# Designing an antibody against a DUF1425 protein

The target is a DUF1425 domain-containing protein from Candidatus Accumulibacter, possibly just one domain of it. Its binding site spans strands and loops, mixing aromatic, polar and positively charged side chains.

Target sequence: MIVLSTLSVAAPASGLISSKVELTTSDDNVQVTDLRAVQSDRLLRVQAELTNFSPYNQQVYYRFRWLDKNGFTVWDDEPWKPMIVYGSQRQIINVSPPSLFATDFRLVLHSSRR

Starting antibody Fv: VH: EVQLVQSGPELKKPGASVKVSCKASGYTFTDYDINWVRQAPGQGLEWMGWIDTYLDIPTYADDFKGRFVFSLDTSVSTAYLQISSLKAEDTAVYYCERDDDEDNWGQGTLVTVSS VL: DIQVTQSPSSLSASVGDRVTITCITSTDSNTPMNWYQQKPGKVPKLLISGNDNLQPGVPSRFSGSGSGTDFTLTISSLQPEDVATYYCLQDYVILDTFGQGTKVEIK

Predicted starting complex, target first:
């Protein structure tokens, strides 16, 4: 049972979760279920909640593309970061961009196919 | 139809290198990962590790960290296993297998290491 | 590291006998167990996935059960064509582990 969609409150990065998440795989058991972004003291802070809807543990890889106010890429060479999302559980990602010029982002998510 | 076709048998001397290929057809290569499995003569199956074919990121079981390298050439839908500094105990059949519930194995490649 | 202990290492039974093969894991990883059959000179064949899901074309005399750390493959009535070596495979997220194998023979 999915209990809650939380409110995403982010002045410069407002939008639906689907508009900020790029999936490399389809029909994934792990999905982004909450996404928040806040500009504080000139630094963007992003929090993403990943939920595993299967009973089985899932390996995922993620990285962020960082964008400026005009939608141009500021930073797009982050390495893929591995994460295990345990069956029926949630994981939280907290990140900030490496540049103060980043005001928007895309979360790129890849679920291992086993 | 999904097929995994492996390169032919290899006879090598200790200290040499070998590269086994596993060519996939009948599906989009980067949609499924590839496992590598070893079987020494008269012995059981050993899971060696896998490679994420979309990201090109290998993962190795502990006993296979070092001399064993998984790689890809996605332009020809092919996965590779390279073994360096071959030892006699590397003599085995090496299988590639598509990581799925549909039971897709290559035919195996016998590598024989003999002085 | 997950350790998988498969037993017995070999068995000999009569046609029609019920055969049970067991795999015990060192920890409960909350991941499925798969079962393979391998006949001499052949590639391994998947019989059961996800603890108990029988693969298409596999005879119904084969069944899998178990959870946590204890997993079982059962052949309800052994047939001559079931002479083979059987392996379990613990699917643990980023690393898999085969059991040692169980060689099944007819008396």
């Amino acid at each position: 049972m999915i209990v809650l969609s939380t409110l995403s409150v982010a002045a410069p990065a407002s939008g639906l979760i689907s508009s900020k998440v790029e999936l490399t795989t389809s029909d994934d058991n792990v999905q982004v279920t909450d996404l928040r972004a806040v500009q504080s003291d000139r630094l963007l802070r992003v929090q993403a909640e990943l939920t595993n809807f299967s009973p089985y543990n899932q390996q995922v890889y993620y990285r962020f593309r960082w964008l400026d106010k005009n939608g141009f890429t500021v930073w797009d060479d982050e390495p893929w970061k591995p994460m295990i999302v345990y069956g029926s559980q949630r994981q939280i990602i907290n990140v900030s961009p490496p540049s103060l010029f980043a005001t928007d982002f895309r979360l790129v998510l890849h679920s291992s196919r086993r | 139809e999904v097929q995994l076709v492996q390169s032919g048998p290899e006879l090598k001397k200790p200290g040499a290198s070998v590269k086994v290929s596993c060519k996939a057809s009948g599906y989009t290569f980067t949609d499924y990962d590839i496992n590598w499995v070893r079987q020494a003569p008269g012995q059981g199956l050993e899971w060696m590790g896998w490679i994420d074919t979309y990201l090109d990121i290998p993962t190795y079981a502990d006993d296979f960290k070092g001399r064993f390298v998984f790689s890809l050439d996605t332009s020809v839908s092919t996965a590779y296993l390279q073994i360096s500094s071959l030892k006699a105990e590397d003599t085995a059949v090496y299988y590639c297998e598509r990581d799925d519930d549909e039971d897709n194995w290559g035919q195996g490649t016998l590598v024989t290491v003999s002085s | 590291d997950i350790q998988v202990t498969q037993s017995p290492s070999s068995l000999s039974a009569s046609v029609g006998d019920r055969v049970t093969i067991t795999c015990i894991t060192s920890t409960d990883s909350n991941t499925p167990m798969n079962w393979y059959q391998q006949k001499p000179g052949k590639v391994p064949k998947l019989l059961i996935s996800g603890n108990d899901n029988l693969q298409p074309g596999v005879p119904s005399r084969f069944s899998g059960s178990g959870s946590g750390t204890d997993f079982t493959l059962t052949i309800s009535s052994l047939q001559p064509e079931d002479v083979a070596t059987y392996y379990c495979l613990q699917d643990y997220v980023i690393l898999d582990t085969f059991g040692q194998g169980t060689k099944v023979e007819i008396k």

The strands contribute Gln58, Gln59, Tyr61, Ile84 and His110; the loops contribute Thr24, Pro55, Tyr56, Asn57, Trp80, Tyr86, Ser112, Arg113 and Arg114. Antibody residues are marked heavy-chain or light-chain and numbered sequentially along each chain; unmarked residues are the target's.

Every structure and outcome here is a computed prediction, not a laboratory measurement. Each candidate is built from and compared with the template, the best design so far.

## 1. Heavy-chain D31L/D99R

Is heavy-chain D31L/D99R an upgrade over the template?

No, it's a sideways move in predicted binding. Heavy-chain position 31 only grazes Arg113 either way. Heavy-chain Asp99 rests against Arg114, so its replacement brings two positive charges together. A new hydrogen bond from heavy-chain Asp52 to Ser112 may help offset that.

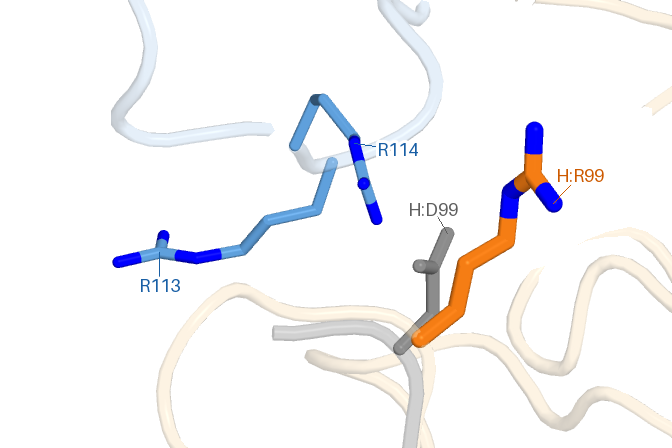
Heavy-chain D99R is shown near Arg113 and Arg114, with the old side chain gray, the new one orange and target residues blue. Each close-up shows one of several predicted models, with close polar atoms joined by dashes; the text goes by what most predictions agree on, which may be fewer bonds.

## 2. Heavy-chain L55F

Heavy-chain L55F would impair recognition of the target. True?

True, predicted recognition suffers. Like leucine, phenylalanine contacts Tyr61, Trp80 and His110, but the antibody shifts: heavy-chain Ile57 leaves Tyr61 and heavy-chain Asp99 leaves Arg114. The rigid ring may fit awkwardly, and new contacts with Ser112 and Arg113 apparently cannot compensate.

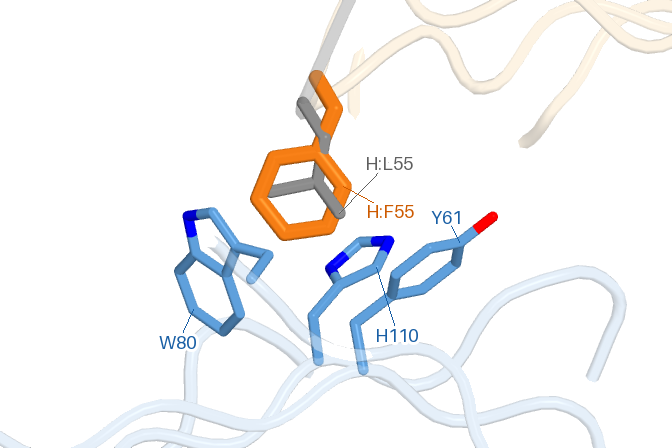
Heavy-chain L55F is shown with Tyr61, Trp80 and His110.

## 3. Heavy-chain Y54N/L55Y

I'm tempted to drop heavy-chain Y54N/L55Y from the panel. Would I miss a better binder?

No, it is predicted to bind about the same. Heavy-chain Asn54 gives up tyrosine's contacts with Thr24 and His110. Heavy-chain Tyr55 keeps leucine's three partners and adds a hydrogen bond to His110, which might explain why this ring is tolerated.

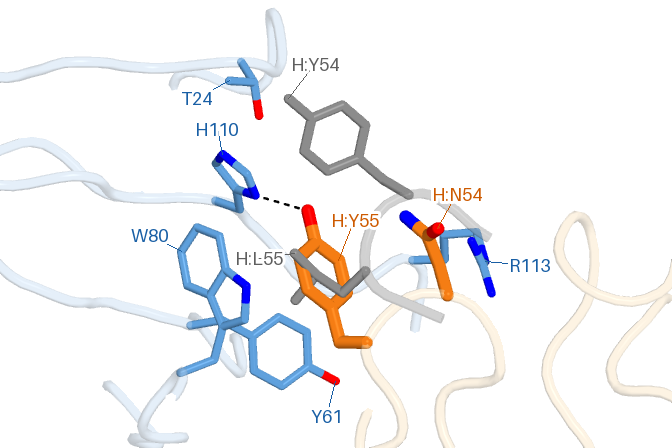
Heavy-chain Y54N/L55Y is shown with Thr24, Tyr61, Trp80, His110 and Arg113.

## 4. Heavy-chain D52E and light-chain P32I

What does heavy-chain D52E with light-chain P32I do to binding?

Nothing notable; predicted binding holds steady. The longer heavy-chain Glu52 keeps the hydrogen bond to His110 and also leans on that residue and Tyr61. Light-chain Ile32 meets Tyr56 as proline does. The existing interactions survive, and the added contact brings no evident gain.

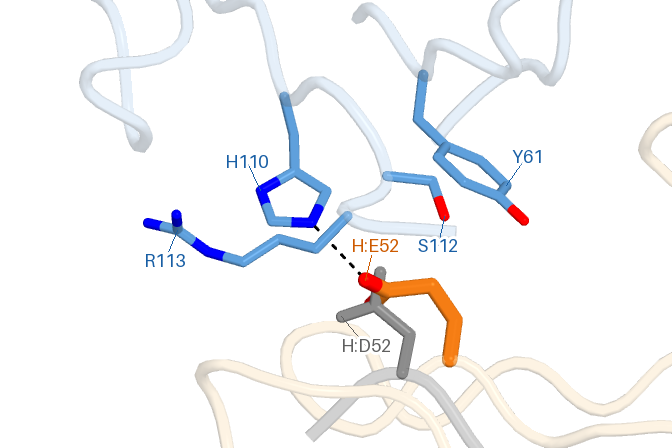
Heavy-chain D52E is shown with Tyr61, His110, Ser112 and Arg113.

## 5. Heavy-chain D31N

Does heavy-chain D31N improve on the template?

No, the two are predicted to be about level. A glancing contact with Arg113 becomes a backbone hydrogen bond, while light-chain Ile94 loses Gln59. Heavy-chain position 31 does not seem to need its negative charge.

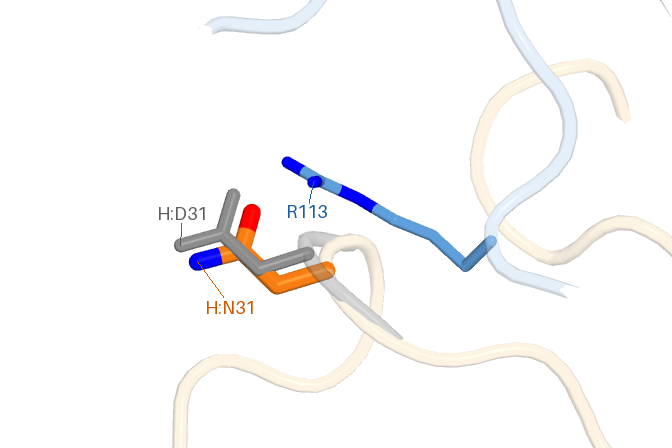
Heavy-chain D31N is shown with Arg113.

## 6. Heavy-chain Y54S/I57L

Is it true that heavy-chain Y54S/I57L would impair recognition?

True, modelled recognition declines. Heavy-chain Ser54 hydrogen-bonds to His110 but gives up the ring's packing there and on Thr24. Heavy-chain Leu57 keeps Tyr61 and adds Trp80. Lost packing could contribute, but asparagine at heavy-chain 54 loses it too, so neither substitution can be singled out.

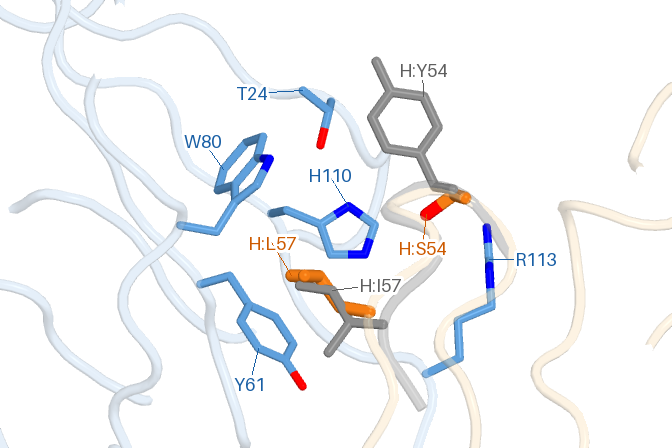
Heavy-chain Y54S/I57L is shown with Thr24, Tyr61, Trp80, His110 and Arg113.

## 7. Heavy-chain Y54F/L55F

Would leaving out heavy-chain Y54F/L55F mean missing a better binder?

No, drop it; predicted binding declines. The template's residues here cover Thr24, Tyr61, Trp80 and His110, but this candidate has no reliable modelled placement to compare. Heavy-chain L55F is unfavorable alone, so the missing tyrosine hydroxyl need not be the cause.

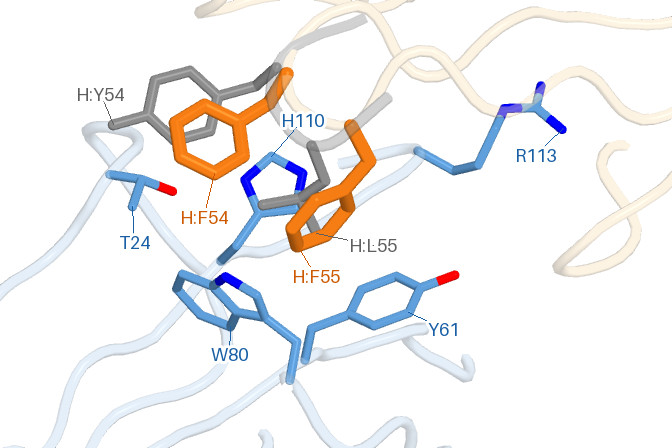
Heavy-chain Y54F/L55F is shown with Thr24, Tyr61, Trp80, His110 and Arg113.

## 8. Light-chain P32T/Y92N

How does light-chain P32T/Y92N affect binding?

It strengthens predicted binding, and this candidate becomes the template. Light-chain Thr32 stays against Tyr56. Light-chain Asn92 makes a backbone hydrogen bond to Asn57, where tyrosine has no stable contact, and light-chain Asn30 switches its hydrogen bond from Pro55 to Asn57. Better polar pairing around Asn57 may explain the gain, which belongs to the pair.

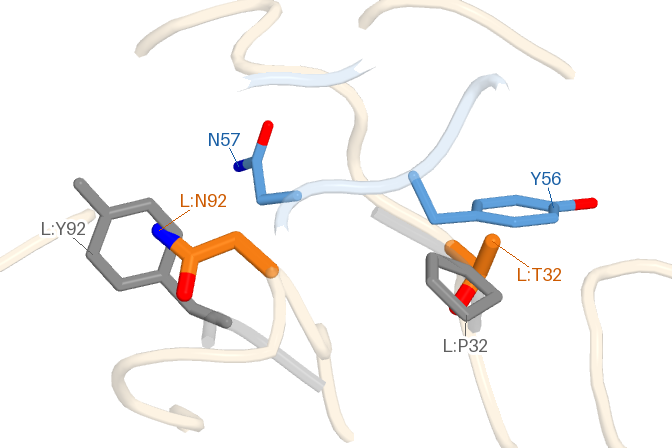
Light-chain P32T/Y92N is shown with Tyr56 and Asn57.

## 9. Heavy-chain Y54Q

Is heavy-chain Y54Q an upgrade?

No, predicted binding moves sideways. Glutamine keeps the contact with His110 and trades Thr24 for Arg113. A long, neutral side chain can apparently stand in for the aromatic ring.

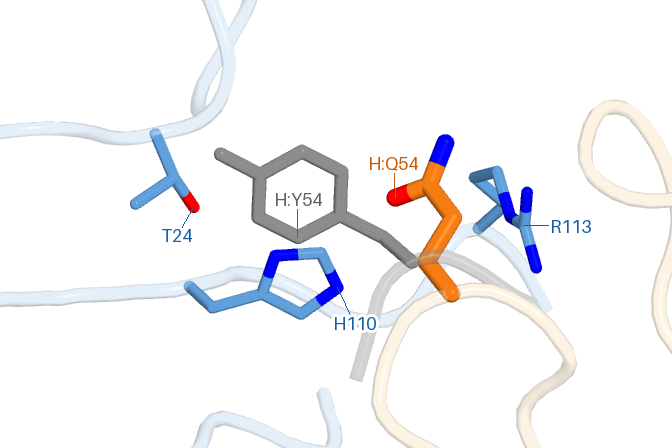
Heavy-chain Y54Q is shown with Thr24, His110 and Arg113.

## 10. Heavy-chain W50Y/L55G

Heavy-chain W50Y/L55G would harm recognition. True?

True, predicted recognition falls sharply. Heavy-chain Tyr50 keeps Arg114 and hydrogen-bonds to Tyr61, but loses tryptophan's contact with Gln59. Heavy-chain Gly55 only brushes Trp80, abandoning Tyr61 and His110. Both substitutions remove nonpolar surface, probably leaving the interface underpacked.

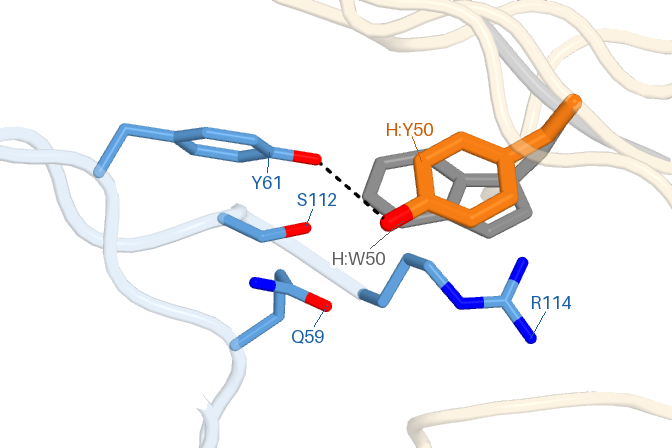
Heavy-chain W50Y is shown with Gln59, Tyr61, Ser112 and Arg114.

## 11. Heavy-chain D52E/T53P

If I discard heavy-chain D52E/T53P, do I lose a better binder?

No, its predicted binding is weaker. Heavy-chain Glu52 still hydrogen-bonds to His110 but lacks the salt bridge to Arg113 that aspartate makes in this template. Heavy-chain Pro53 loses threonine's faint contact with Arg113. Since glutamate is tolerated in candidate 4, the cause may be proline's backbone constraint, the lost bridge, or both.

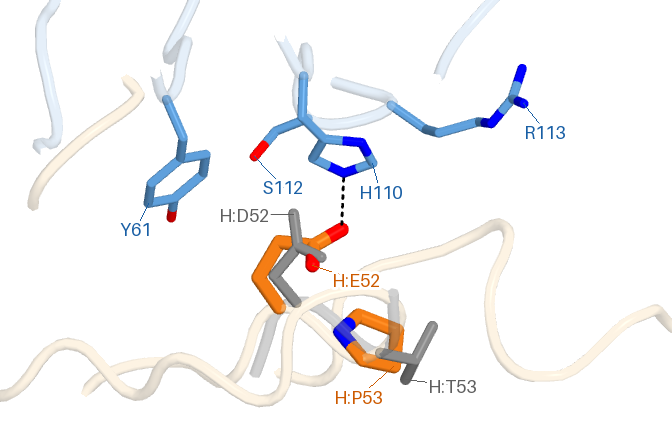
Heavy-chain D52E/T53P is shown with Tyr61, His110, Ser112 and Arg113.

## 12. Heavy-chain D33E/L55W

What does heavy-chain D33E/L55W do to binding?

It greatly weakens predicted binding. In the template, heavy-chain Asp33 hydrogen-bonds to Ser112 and forms a salt bridge with Arg113, while heavy-chain Leu55 sits against Tyr61, Trp80 and His110. Enlarging both may crowd the site, but the candidate's position is too uncertain to tell.

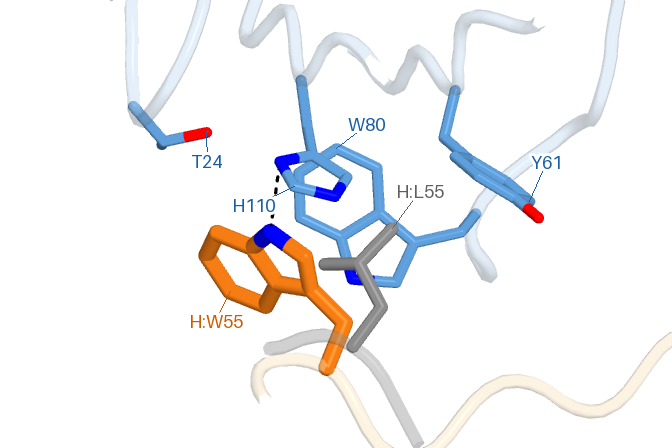
Heavy-chain L55W is shown with Thr24, Tyr61, Trp80 and His110.

## 13. Heavy-chain Y32H and light-chain S29M

Is heavy-chain Y32H with light-chain S29M a step up?

Yes, it's a predicted upgrade and becomes the template. Heavy-chain position 32 only skims Arg113, before and after. Light-chain Met29 keeps the backbone hydrogen bond to Asn57 and reaches Tyr86, while light-chain Asn30 regains its bond to the Pro55 backbone. Methionine's flexible, nonpolar side chain suits an aromatic neighbor, though its contribution is not isolated.

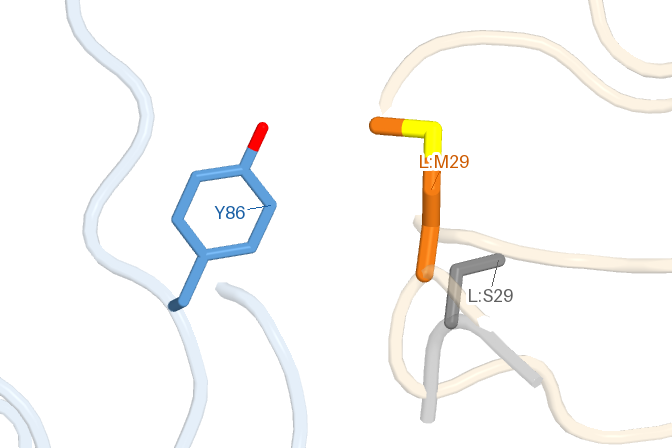
Light-chain S29M is shown with Tyr86.

## 14. Heavy-chain L55V

Would it be true to say heavy-chain L55V impairs recognition?

Not true; predicted recognition improves, and the template now carries this substitution. Valine retains Tyr61, Trp80 and His110. Heavy-chain Asp52 gains contact with Tyr61 and light-chain Ile94 with Gln59, although light-chain Met29 and Asn30 lose their hydrogen bonds to Asn57. The compact side chain may let its neighbors settle closer.

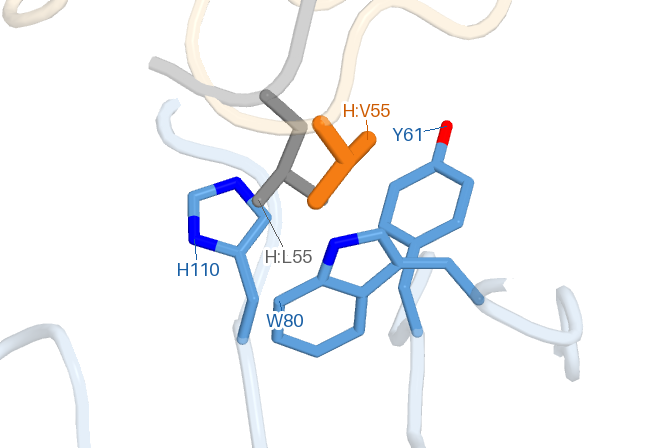
Heavy-chain L55V is shown with Tyr61, Trp80 and His110.

## 15. Heavy-chain D31I/Y54R

I'm tempted to drop heavy-chain D31I/Y54R. Would that cost me a better binder?

No, drop it; predicted binding declines steeply. Heavy-chain Ile31 keeps the backbone hydrogen bond to Arg113, and heavy-chain Arg54 still touches Thr24 and His110. However, heavy-chain Trp50 loses Gln59 and light-chain Asn92 loses its bond to Asn57. Removing an acid and adding a base may be costly near Arg113, though candidate 1 tolerates a similar charge shift.

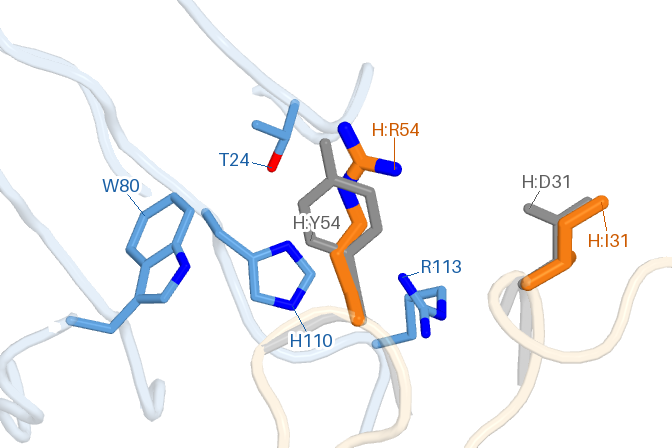
Heavy-chain D31I/Y54R is shown with Thr24, Trp80, His110 and Arg113.

## 16. Light-chain D96K

What happens to binding with light-chain D96K?

It is predicted to weaken. Aspartate's salt bridge with Arg114 gives way to two neighboring positive charges. Heavy-chain Asp33 and Asp52 also lose their bridges to Arg113, suggesting that repulsion unsettles the wider charged network.

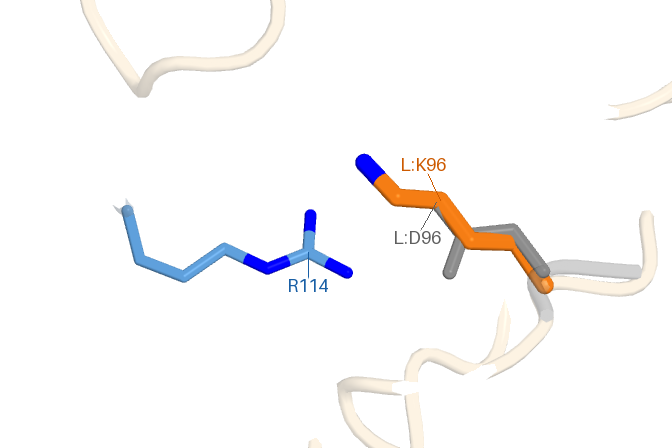
Light-chain D96K is shown with Arg114.

## 17. Heavy-chain T59Q

Is heavy-chain T59Q an upgrade over the template?

No, it's a predicted downgrade. Threonine hardly reaches Tyr61, whereas glutamine hydrogen-bonds to both Tyr61 and the target's Gln59. Light-chain Asn30 regains a bond to Asn57, but light-chain Ile94 loses its packing on Gln59. The contacts do not clearly explain the decline.

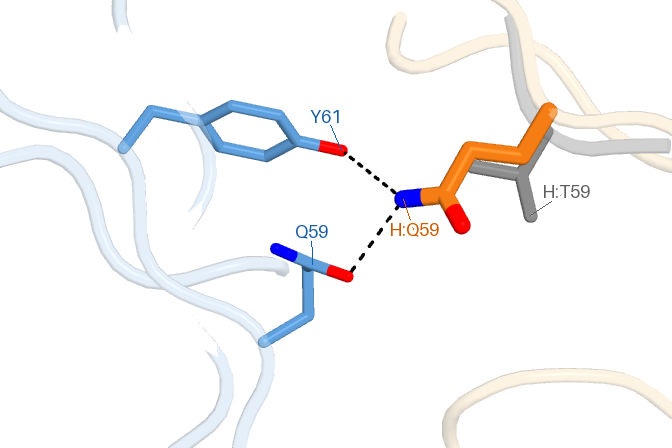
Heavy-chain T59Q is shown with the target's Gln59 and Tyr61.

## What this target wants

The best design is candidate 14, carrying heavy-chain Y32H/L55V and light-chain S29M/P32T/Y92N. It is predicted to bind far better than the starting antibody, with a confidently modelled interface.

Final sequence: VH: EVQLVQSGPELKKPGASVKVSCKASGYTFTDHDINWVRQAPGQGLEWMGWIDTYVDIPTYADDFKGRFVFSLDTSVSTAYLQISSLKAEDTAVYYCERDDDEDNWGQGTLVTVSS VL: DIQVTQSPSSLSASVGDRVTITCITSTDMNTTMNWYQQKPGKVPKLLISGNDNLQPGVPSRFSGSGSGTDFTLTISSLQPEDVATYYCLQDNVILDTFGQGTKVEIK

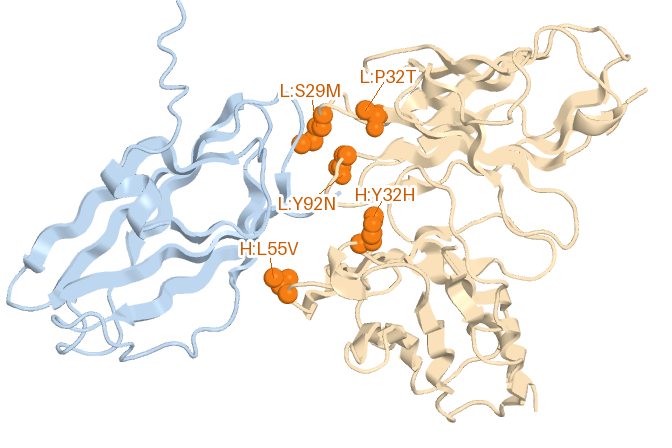
The final complex is shown with the target pale blue, the antibody pale orange and side chains that differ from the start as orange spheres.

The predictions favor acids around the two arginines: heavy-chain Asp33 and Asp52 at Arg113, and heavy-chain Asp99 with light-chain Asp91 and Asp96 at Arg114. Heavy-chain Trp50 packs against Gln59 and Arg114.

At Tyr61, Trp80 and His110, they favor compact nonpolar packing, with valine at heavy-chain 55 beside heavy-chain Ile57. Heavy-chain 54 accepts tyrosine or glutamine. Near Asn57 and Tyr86, they favor light-chain Asn92 paired with Thr32, and light-chain Met29, tested only alongside heavy-chain His32.

They argue against phenylalanine at heavy-chain 55, lysine at light-chain 96 and glutamine at heavy-chain 59, despite its extra hydrogen bonds. Glycine or tryptophan at heavy-chain 55, serine or arginine at heavy-chain 54 and proline at heavy-chain 53 also look risky, though each appears only with a second substitution.